The starting design was an antibody Fv against a UrcA family protein from Sphingomonas, and it had no reliably predicted position on that target. All structures and outcomes described here were computed, and none was checked by experiment.

Target sequence: MILVSLMLALALAPPPSNGTPPAKAAWESCLQTFAQVESLGSKSDVTIAVGALAACSSDRDRYTKSLIREAGASPQTGQTAIERAQKQIAADQRDLTIRLLSFIRRARRT

Starting design: VH: QVQLVQSGAEVKKPGASVKVSCKAFGYTFTYSLLHWVRQAPGQGLEWVGWIFPFNGTTNYAQKFQGRVTMTRDTSISTAYMELSRLRSDDTAVYYCARLDTPEMYFDIWGQGTMVTVSS VL: DIQMTQSPSSVSASVGDRVTIACRASESIGTELNWYQQRPGKAPQLLIYAASNLHSGVPSRFSGSGSGTDFTLTINSLQPEDFATYYCQQPDLLSSTFGGGTKLEIK

Structure prediction before any mutation:
């Protein structure tokens, strides 16, 4: 029981380079869920994307906070950990925006 | 009433940069993708890339990656395309065009901006 | 990248003729293909979207057909104002491409 609980806690600690962080995945899941529902309606694809990005800002903010918190716990040489986290957030926003537009387009193909 | 109005013709030397503007009228600027397409004299159309004015996200054709930068100023509904390290084969008319969605075509085009690169 | 090949590169025809322009994609694009007309000194204008849908205000003498890799633009009863260059386009957001163009010259 104690060893299983400790192993579970260690297994839930995400390594920096291992797959999509849970908070980023939650942000993308919010974007896609919103967009899938809105794609059933008549709004343009870009209008849906704008709505999704606005509606899911809380998940973006949670991800941002998790990256800044993780950067403080794992200091790096040559560049401030905060600056590196900010560059990562900008890159992730670009990636998720492109993926969102593609997702909406695919959801509306028959 | 919907239109895109571009900046005037430019003459540049090789190695310089050029920045072309595209001002949007009559629609919500941040709610459409804006594409850039160029055409060398006597040649066909060539896609350069797009910007999403809502958050500034861009996507560039591989040929232009590293030389093109697309930006916008949402307060004046204006997009910009900057091309650096110009060479003579960059001589072209540069168009901005609004993408219609979900139909995925360019429904509104700017008048074009001639950029001439010569020694 | 999906390559778009247009043929012929140019065509001469008379008023009243039927003209057919072909466009071939290097891989299947379903029906996601547009046709544009460009008159000398002007920006391109949309004629047809999604392979076969006429854009608003386009004369009914224009038609488009095809799916997969092979597409056709047809002009029935050619008019003097149809002197222009025609481009096909596949509009993928990651990498859009145009055909090389077909110049239509009126005899």
């Amino acid at each position: 029981m104690i060893l299983v609980s400790l192993m579970l806690a260690l297994a839930l600690a995400p390594p920096p380079s291992n797959g999509t962080p849970p908070a980023k995945a939650a942000w993308e899941s919010c974007l896609q869920t919103f967009a899938q529902v809105e794609s059933l309606g008549s709004k343009s694809d870009v209008t849906i994307a704008v709505g999704a990005l606005a509606a899911c800002s809380s998940d973006r903010d949670r991800y941002t906070k998790s990256l800044i918190r993780e950067a403080g716990a794992s200091p790096q040489t040559g560049q401030t950990a905060i600056e590196r986290a900010q560059k990562q957030i900008a890159a992730d926003q670009r990636d998720l925006t492109i993926r969102l537009l593609s997702f909406i387009r695919r959801a509306r193909r028959t | 009433q919907v239109q895109l109005v571009q900046s005037g013709a430019e003459v540049k030397k090789p190695g310089a940069s050029v920045k072309v503007s595209c001002k949007a009228f009559g629609y919500t600027f941040t709610y459409s993708l804006l594409h850039w397409v160029r055409q060398a004299p006597g040649q066909g159309l060539e896609w350069v890339g797009w910007i999403f004015p809502f958050n500034g996200t861009t996507n560039y054709a591989q040929k232009f990656q590293g030389r093109v930068t697309m930006t916008r100023d949402t307060s004046i509904s204006t997009a910009y395309m900057e091309l650096s390290r110009l060479r003579s084969d960059d001589t072209a008319v540069y168009y901005c065009a609004r993408l219609d969605t979900p139909e995925m075509y360019f429904d509104i085009w700017g008048q074009g901006t001639m950029v001439t690169v010569s020694s | 990248d999906i390559q778009m090949t247009q043929s012929p590169s140019s065509v001469s025809a008379s008023v009243g003729d039927r003209v057919t322009i072909a466009c071939r994609a290097s891989e299947s694009i379903g029906t996601e293909l547009n046709w544009y007309q460009q008159r000398p000194g002007k920006a391109p204008q949309l004629l047809i979207y999604a392979a076969s849908n006429l854009h608003s205000g386009v004369p009914s003498r224009f038609s488009g057909s095809g799916s997969g890799t092979d597409f056709t633009l047809t002009i029935n009863s050619l008019q003097p104002e149809d002197f222009a260059t025609y481009y096909c386009q596949q509009p993928d957001l990651l990498s859009s491409t145009f055909g090389g163009g077909t110049k239509l010259e009126i005899k």

Residues are numbered sequentially along each chain, and the binder's are marked heavy or light.

## Trial 1: heavy p.Pro102Asn

Heavy Pro102, in CDR-H3, had no assignable contacts. The p.Pro102Asn variant was predicted to bind far more avidly than the start and became the working design. The asparagine lay against target Ser44 and hydrogen-bonded to the backbone of target Asp45. Exchanging a rigid proline for a polar residue probably helped the loop settle there.

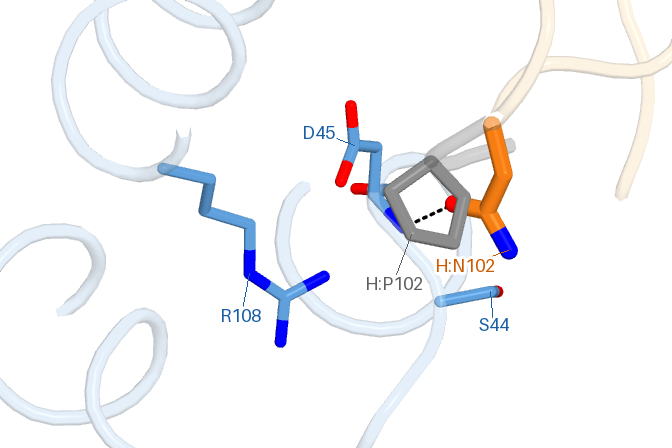
Heavy p.Pro102Asn, with the old side chain gray, the new one orange, and target Ser44, Asp45 and Arg108 blue. Dashes in these pictures mark polar contacts in a single prediction; the discussion ignores those that don't recur across predictions.

## Trial 2: heavy p.Tyr31Phe

Heavy Tyr31, in CDR-H1, rested on target Thr47 and Val50. With p.Tyr31Phe in place, the binder was expected to underperform the working design. Phenylalanine kept only the Val50 contact, suggesting that the hydroxyl had extended the ring's reach to the threonine.

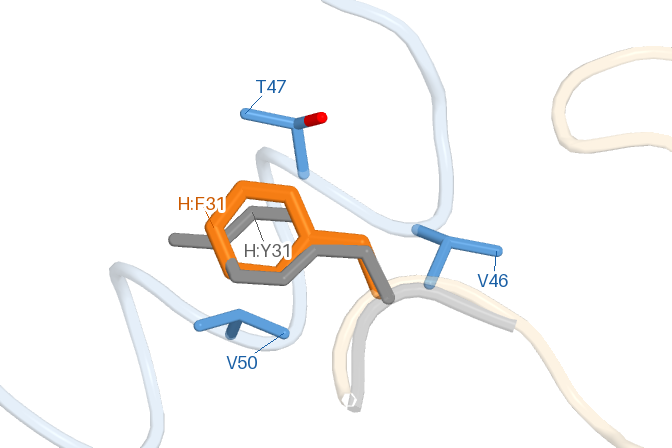
Heavy p.Tyr31Phe beside target Val46, Thr47 and Val50.

## Trial 3: heavy p.Thr57Glu

Heavy Thr57, in CDR-H2, sat against target Arg94 and Thr97. After p.Thr57Glu, the binder showed a large loss in predicted affinity relative to the working design. Its placement became uncertain. Despite the nearby arginine, glutamate may have been too long for this site.

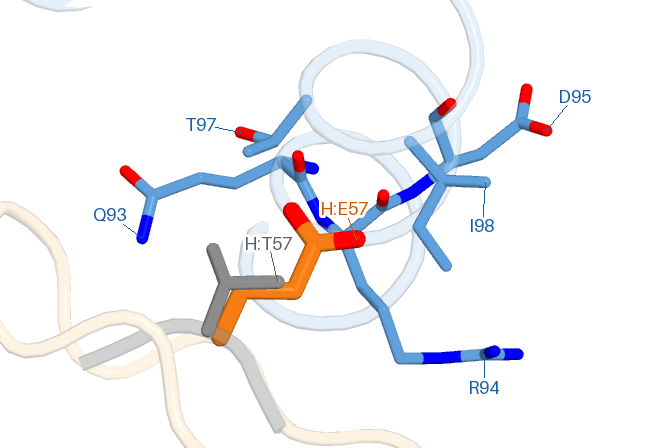
Heavy p.Thr57Glu overlaid on the earlier pose, near target Arg94, Thr97 and Ile98.

## Trial 4: heavy p.Asn59Tyr

Heavy Asn59, also in CDR-H2, contacted target Ile98. The p.Asn59Tyr variant was predicted to bind far less avidly than the working design. Tyrosine still met Ile98, so the contacts left the loss unexplained.

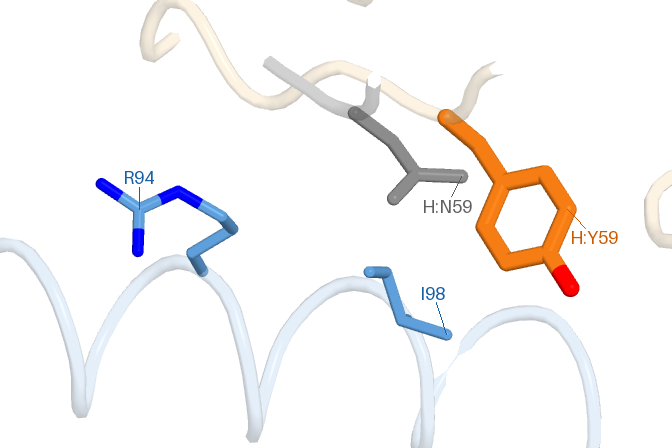
Heavy p.Asn59Tyr with target Arg94 and Ile98.

## Trial 5: heavy p.Phe52Glu

Heavy Phe52, in CDR-H2, covered target Val46, Val50, Leu53 and Thr97. With p.Phe52Glu in place, the modelled binder fell far short of the working design. No dependable pose emerged, probably because burying a charge against this largely hydrophobic patch was costly.

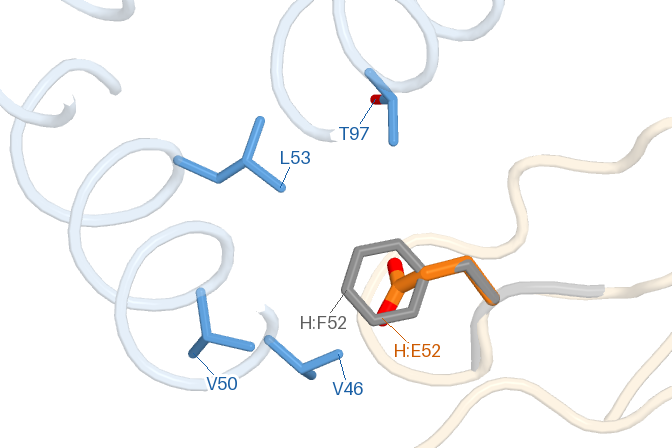
Heavy p.Phe52Glu overlaid on the earlier pose, near target Val46, Val50, Leu53 and Thr97.

## Trial 6: light p.Glu32Tyr

Light Glu32, in CDR-L1, formed salt bridges with target Arg105 and Arg109. After p.Glu32Tyr, computed affinity dropped far below that of the working design. The binder could not be placed reliably. Neutral tyrosine presumably could not replace the attraction between a carboxylate and two arginines.

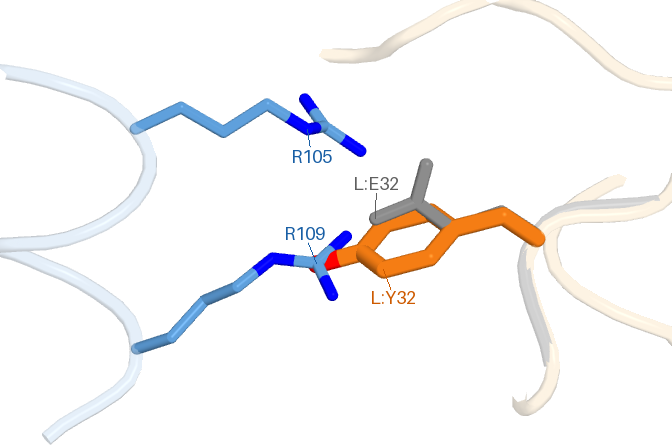
Light p.Glu32Tyr overlaid on the earlier pose, near target Arg105 and Arg109.

## Trial 7: heavy p.Ser32Tyr

Heavy Ser32, in CDR-H1, grazed target Val46. The p.Ser32Tyr variant was expected to bind far less avidly than the working design. Tyrosine made the same marginal contact, which did not account for the result, although its bulk may have disturbed neighboring loops.

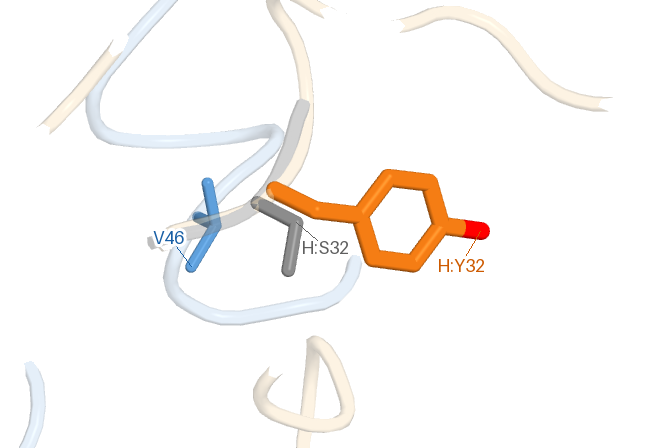
Heavy p.Ser32Tyr beside target Val46.

## Trial 8: heavy p.Phe54Arg

Heavy Phe54, in CDR-H2, lay on target Val50 and Leu53. With p.Phe54Arg in place, the binder was predicted to underperform the working design by a wide margin. Its pose was unresolved, and a charged group probably suited these nonpolar helix residues poorly.

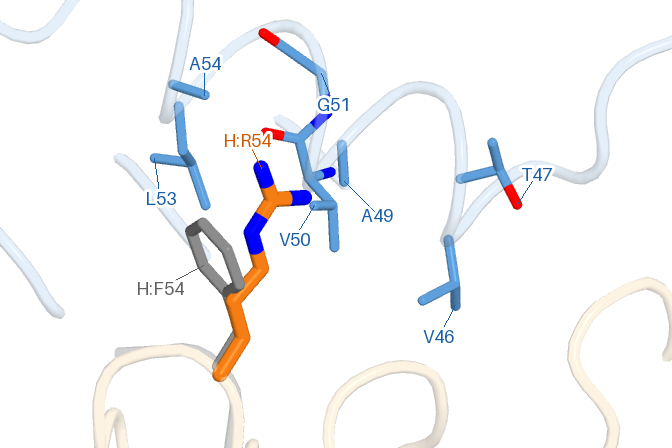
Heavy p.Phe54Arg overlaid on the earlier pose, near target Val50 and Leu53.

## Trial 9: heavy p.Thr58His

Heavy Thr58, in CDR-H2, only brushed target Arg94. After p.Thr58His, the binder showed a gain in predicted affinity over the working design, and the replacement was carried forward. Histidine packed against Arg94, and its backbone hydrogen-bonded to that residue. This closer fit apparently outweighed the loss of a backbone hydrogen bond from heavy Asn55 to target Gln93.

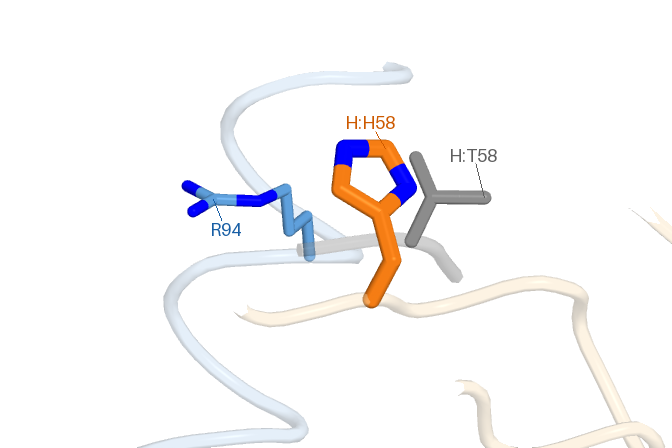
Heavy p.Thr58His beside target Arg94.

## Trial 10: heavy p.Asn59Lys

Heavy Asn59 still rested on target Ile98. The p.Asn59Lys variant was predicted to bind far less avidly than the updated working design. No reliable interface was obtained. Both lysine and tyrosine are larger than asparagine, so space may have been limiting.

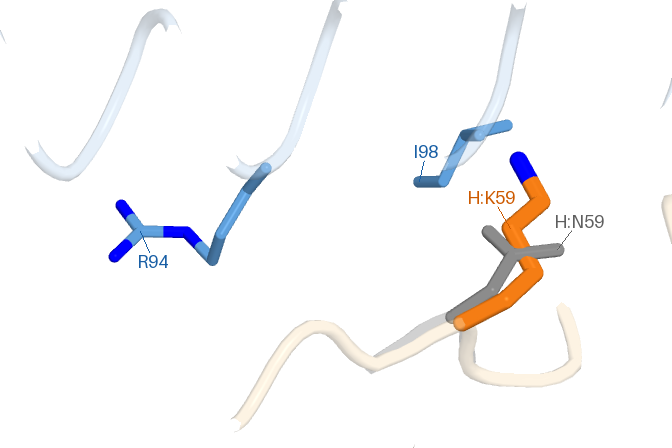
Heavy p.Asn59Lys with target Arg94 and Ile98.

## Trial 11: light p.Asp92Gly

Light Asp92, in CDR-L3, just reached target Arg109. With p.Asp92Gly in place, the modelled binder fared far worse than the working design. It lacked a well-defined pose. Charges attract at a distance, so the aspartate may have contributed more than its slight contact implied.

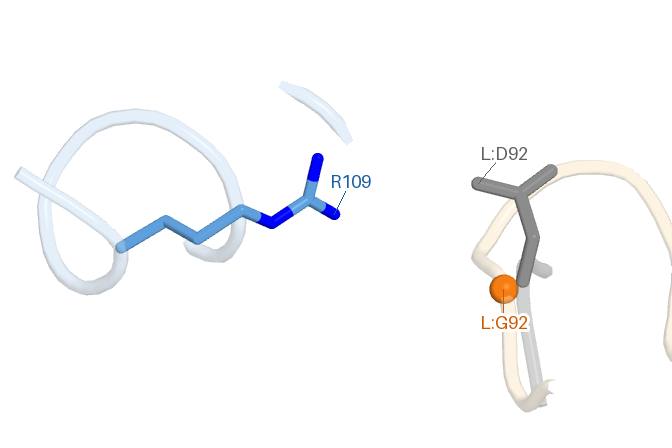
Light p.Asp92Gly overlaid on the earlier pose, near target Arg109.

## Trial 12: heavy p.Asn55Asp

Heavy Asn55, in CDR-H2, hydrogen-bonded to target Thr97. After p.Asn55Asp, predicted affinity fell steeply relative to the working design. The binder's position became doubtful. Aspartate preserves the shape but trades a hydrogen-bond donor for a negative charge, suggesting that the neutral amide mattered.

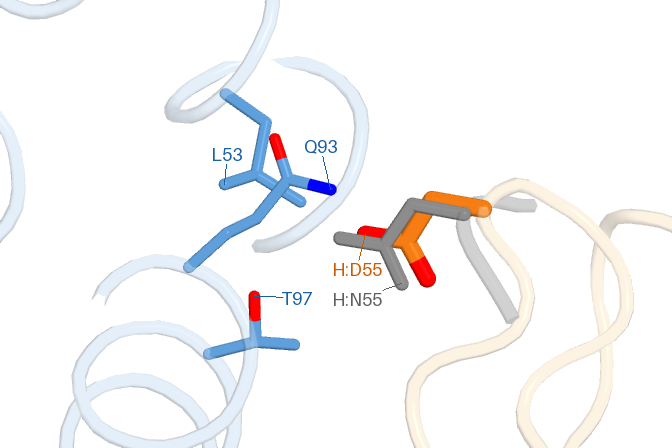
Heavy p.Asn55Asp overlaid on the earlier pose, near target Leu53, Gln93 and Thr97.

## Trial 13: heavy p.Phe54Tyr

Heavy Phe54 remained against target Val50 and Leu53. The p.Phe54Tyr variant was expected to bind far less avidly than the working design. Its contacts could not be assigned. Only a hydroxyl had been added, so this site seemed intolerant of extra polarity or length.

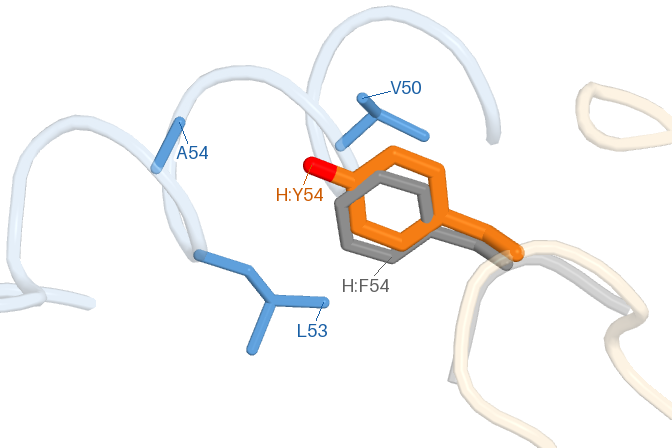
Heavy p.Phe54Tyr overlaid on the earlier pose, near target Val50, Leu53 and Ala54.

## Trial 14: light p.Asp92Asn

Light Asp92 made glancing contact with target Arg109. With p.Asp92Asn in place, the binder was predicted to perform far below the working design. Its placement was unreliable. Asparagine kept the size but, like glycine, removed the charge, strengthening the electrostatic interpretation.

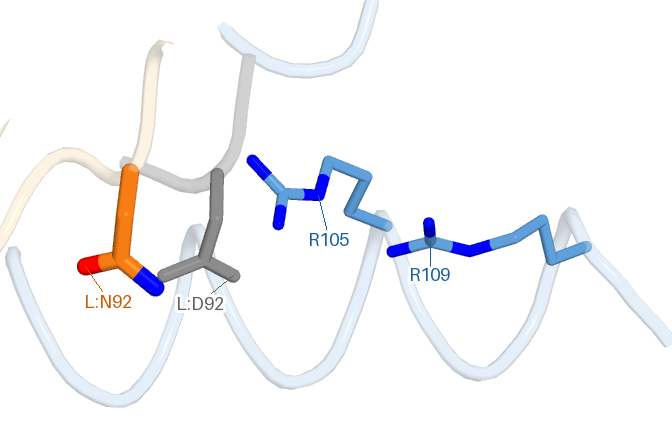
Light p.Asp92Asn with target Arg105 and Arg109.

## Trial 15: heavy p.Met104Tyr

Heavy Met104, in CDR-H3, leaned on target Arg105. After p.Met104Tyr, the binder gained computed affinity over the working design, and the replacement was kept. Tyrosine packed against target Asp45 and Arg105 and hydrogen-bonded to Asp45, probably helping by spanning two parts of the site. Elsewhere, heavy Phe52 gained packing against target Leu53, and the light Pro91 backbone gained a hydrogen bond to target Arg105. Heavy Leu33 and Asn59 lost their packing against target Leu101 and Ile98, respectively.

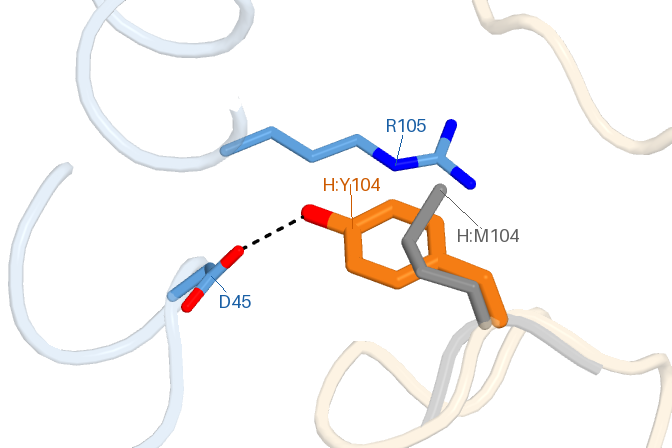
Heavy p.Met104Tyr beside target Asp45 and Arg105.

## Trial 16: heavy p.Phe52Leu

Heavy Phe52 now covered target Val46, Ala49, Val50, Leu53 and Thr97. The p.Phe52Leu variant was predicted to bind about as well as the working design and was not adopted. Leucine only skimmed target Val46, Val50, Leu53 and Thr97. However, heavy Leu33 regained target Leu101, and heavy Thr101 hydrogen-bonded to the backbone of target Asp45. These contacts, with leucine's nonpolar character, may have offset the looser fit.

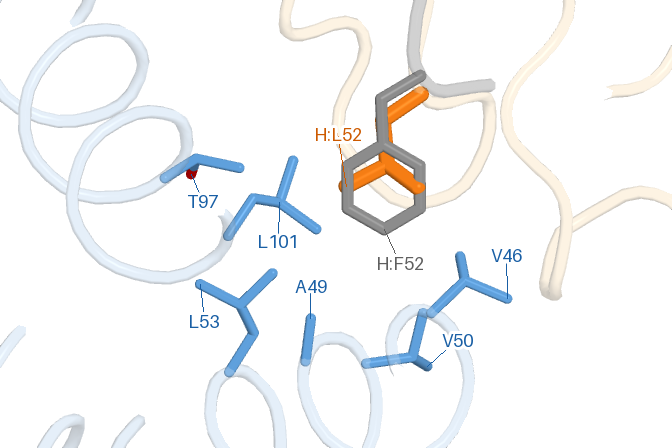
Heavy p.Phe52Leu with target Val46, Ala49, Val50, Leu53, Thr97 and Leu101.

## Trial 17: heavy p.Asn55His

Heavy Asn55 touched target Gln93 and hydrogen-bonded to target Thr97. With p.Asn55His in place, the binder was expected to fall far behind the working design. No trustworthy pose resulted. Histidine can form hydrogen bonds, but its ring probably could not reproduce the amide's geometry.

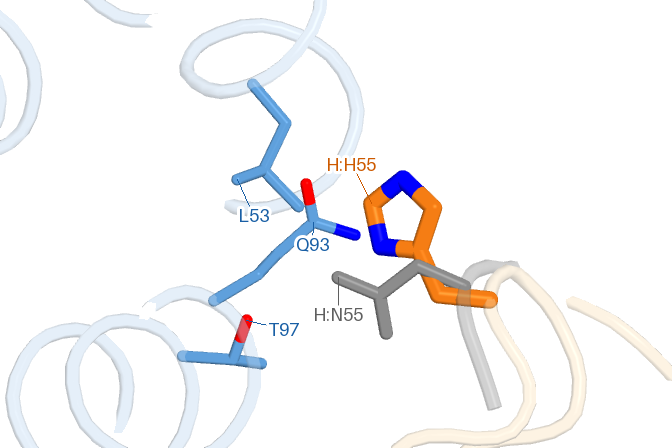
Heavy p.Asn55His with target Leu53, Gln93 and Thr97.

## Trial 18: heavy p.Tyr104Leu

Heavy Tyr104 contacted target Asp45 and Arg105, hydrogen-bonding to the former. After p.Tyr104Leu, the binder showed a large loss in predicted affinity relative to the working design. Leucine kept only Arg105. Heavy Tyr31, Trp50 and Thr57 also lost packing against target Thr47, Leu101 and Ile98, respectively. A new hydrogen bond from heavy Asn59 to target Arg94 and contact between light Leu94 and target Ile98 apparently did not compensate. Since methionine had also lacked the Asp45 bond, leucine's shorter, branched shape may have added to the loss.

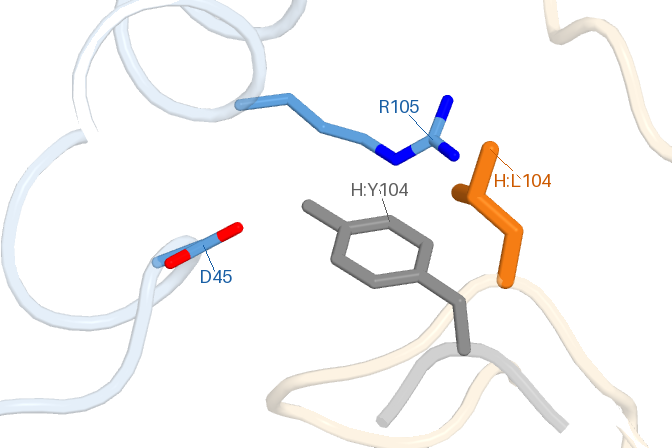
Heavy p.Tyr104Leu beside target Asp45 and Arg105.

## The final design and the target's preferences

The best design carried heavy p.Thr58His/p.Pro102Asn/p.Met104Tyr. It was predicted to bind far better than the start, with a confidently modelled interface.

Final design: VH: QVQLVQSGAEVKKPGASVKVSCKAFGYTFTYSLLHWVRQAPGQGLEWVGWIFPFNGTHNYAQKFQGRVTMTRDTSISTAYMELSRLRSDDTAVYYCARLDTNEYYFDIWGQGTMVTVSS VL: DIQMTQSPSSVSASVGDRVTIACRASESIGTELNWYQQRPGKAPQLLIYAASNLHSGVPSRFSGSGSGTDFTLTINSLQPEDFATYYCQQPDLLSSTFGGGTKLEIK

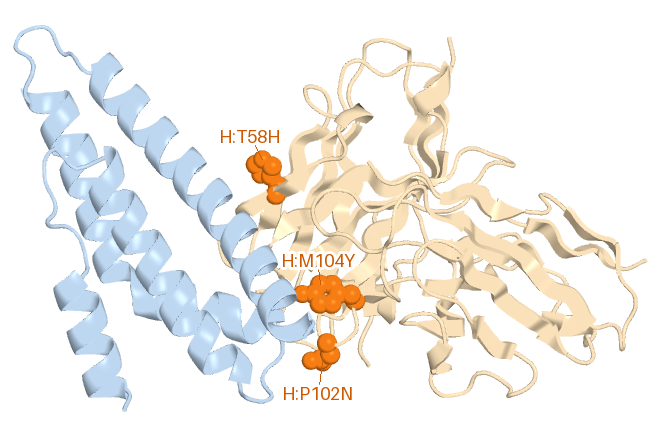
The final complex, with the target pale blue, the binder pale orange and side chains differing from the start as orange spheres.

On the target's hydrophobic helical surface, the predictions favored aromatic cover: heavy Phe52 and Phe54 over target Val50 and Leu53, heavy Tyr31 over target Thr47 and Val50, and heavy Trp50, which was never varied, over target Ile98 and Leu101. Leucine was tolerated at heavy position 52.

Around that patch, they favored precisely fitting polar residues: heavy Asn55 and Thr57 at target Thr97, heavy His58 at target Arg94, heavy Asn102 at target Ser44, and heavy Tyr104 spanning target Asp45 and Arg105. Near target Arg105 and Arg109, they favored the negative charges of light Glu32 and Asp92.

They argued against neutralizing either acid, adding charge at heavy positions 52, 54, 55 or 57, and enlarging heavy residues 32, 55 or 59. Even a single hydroxyl mattered in the models, which favored one at heavy position 31 and disfavored one at heavy position 54.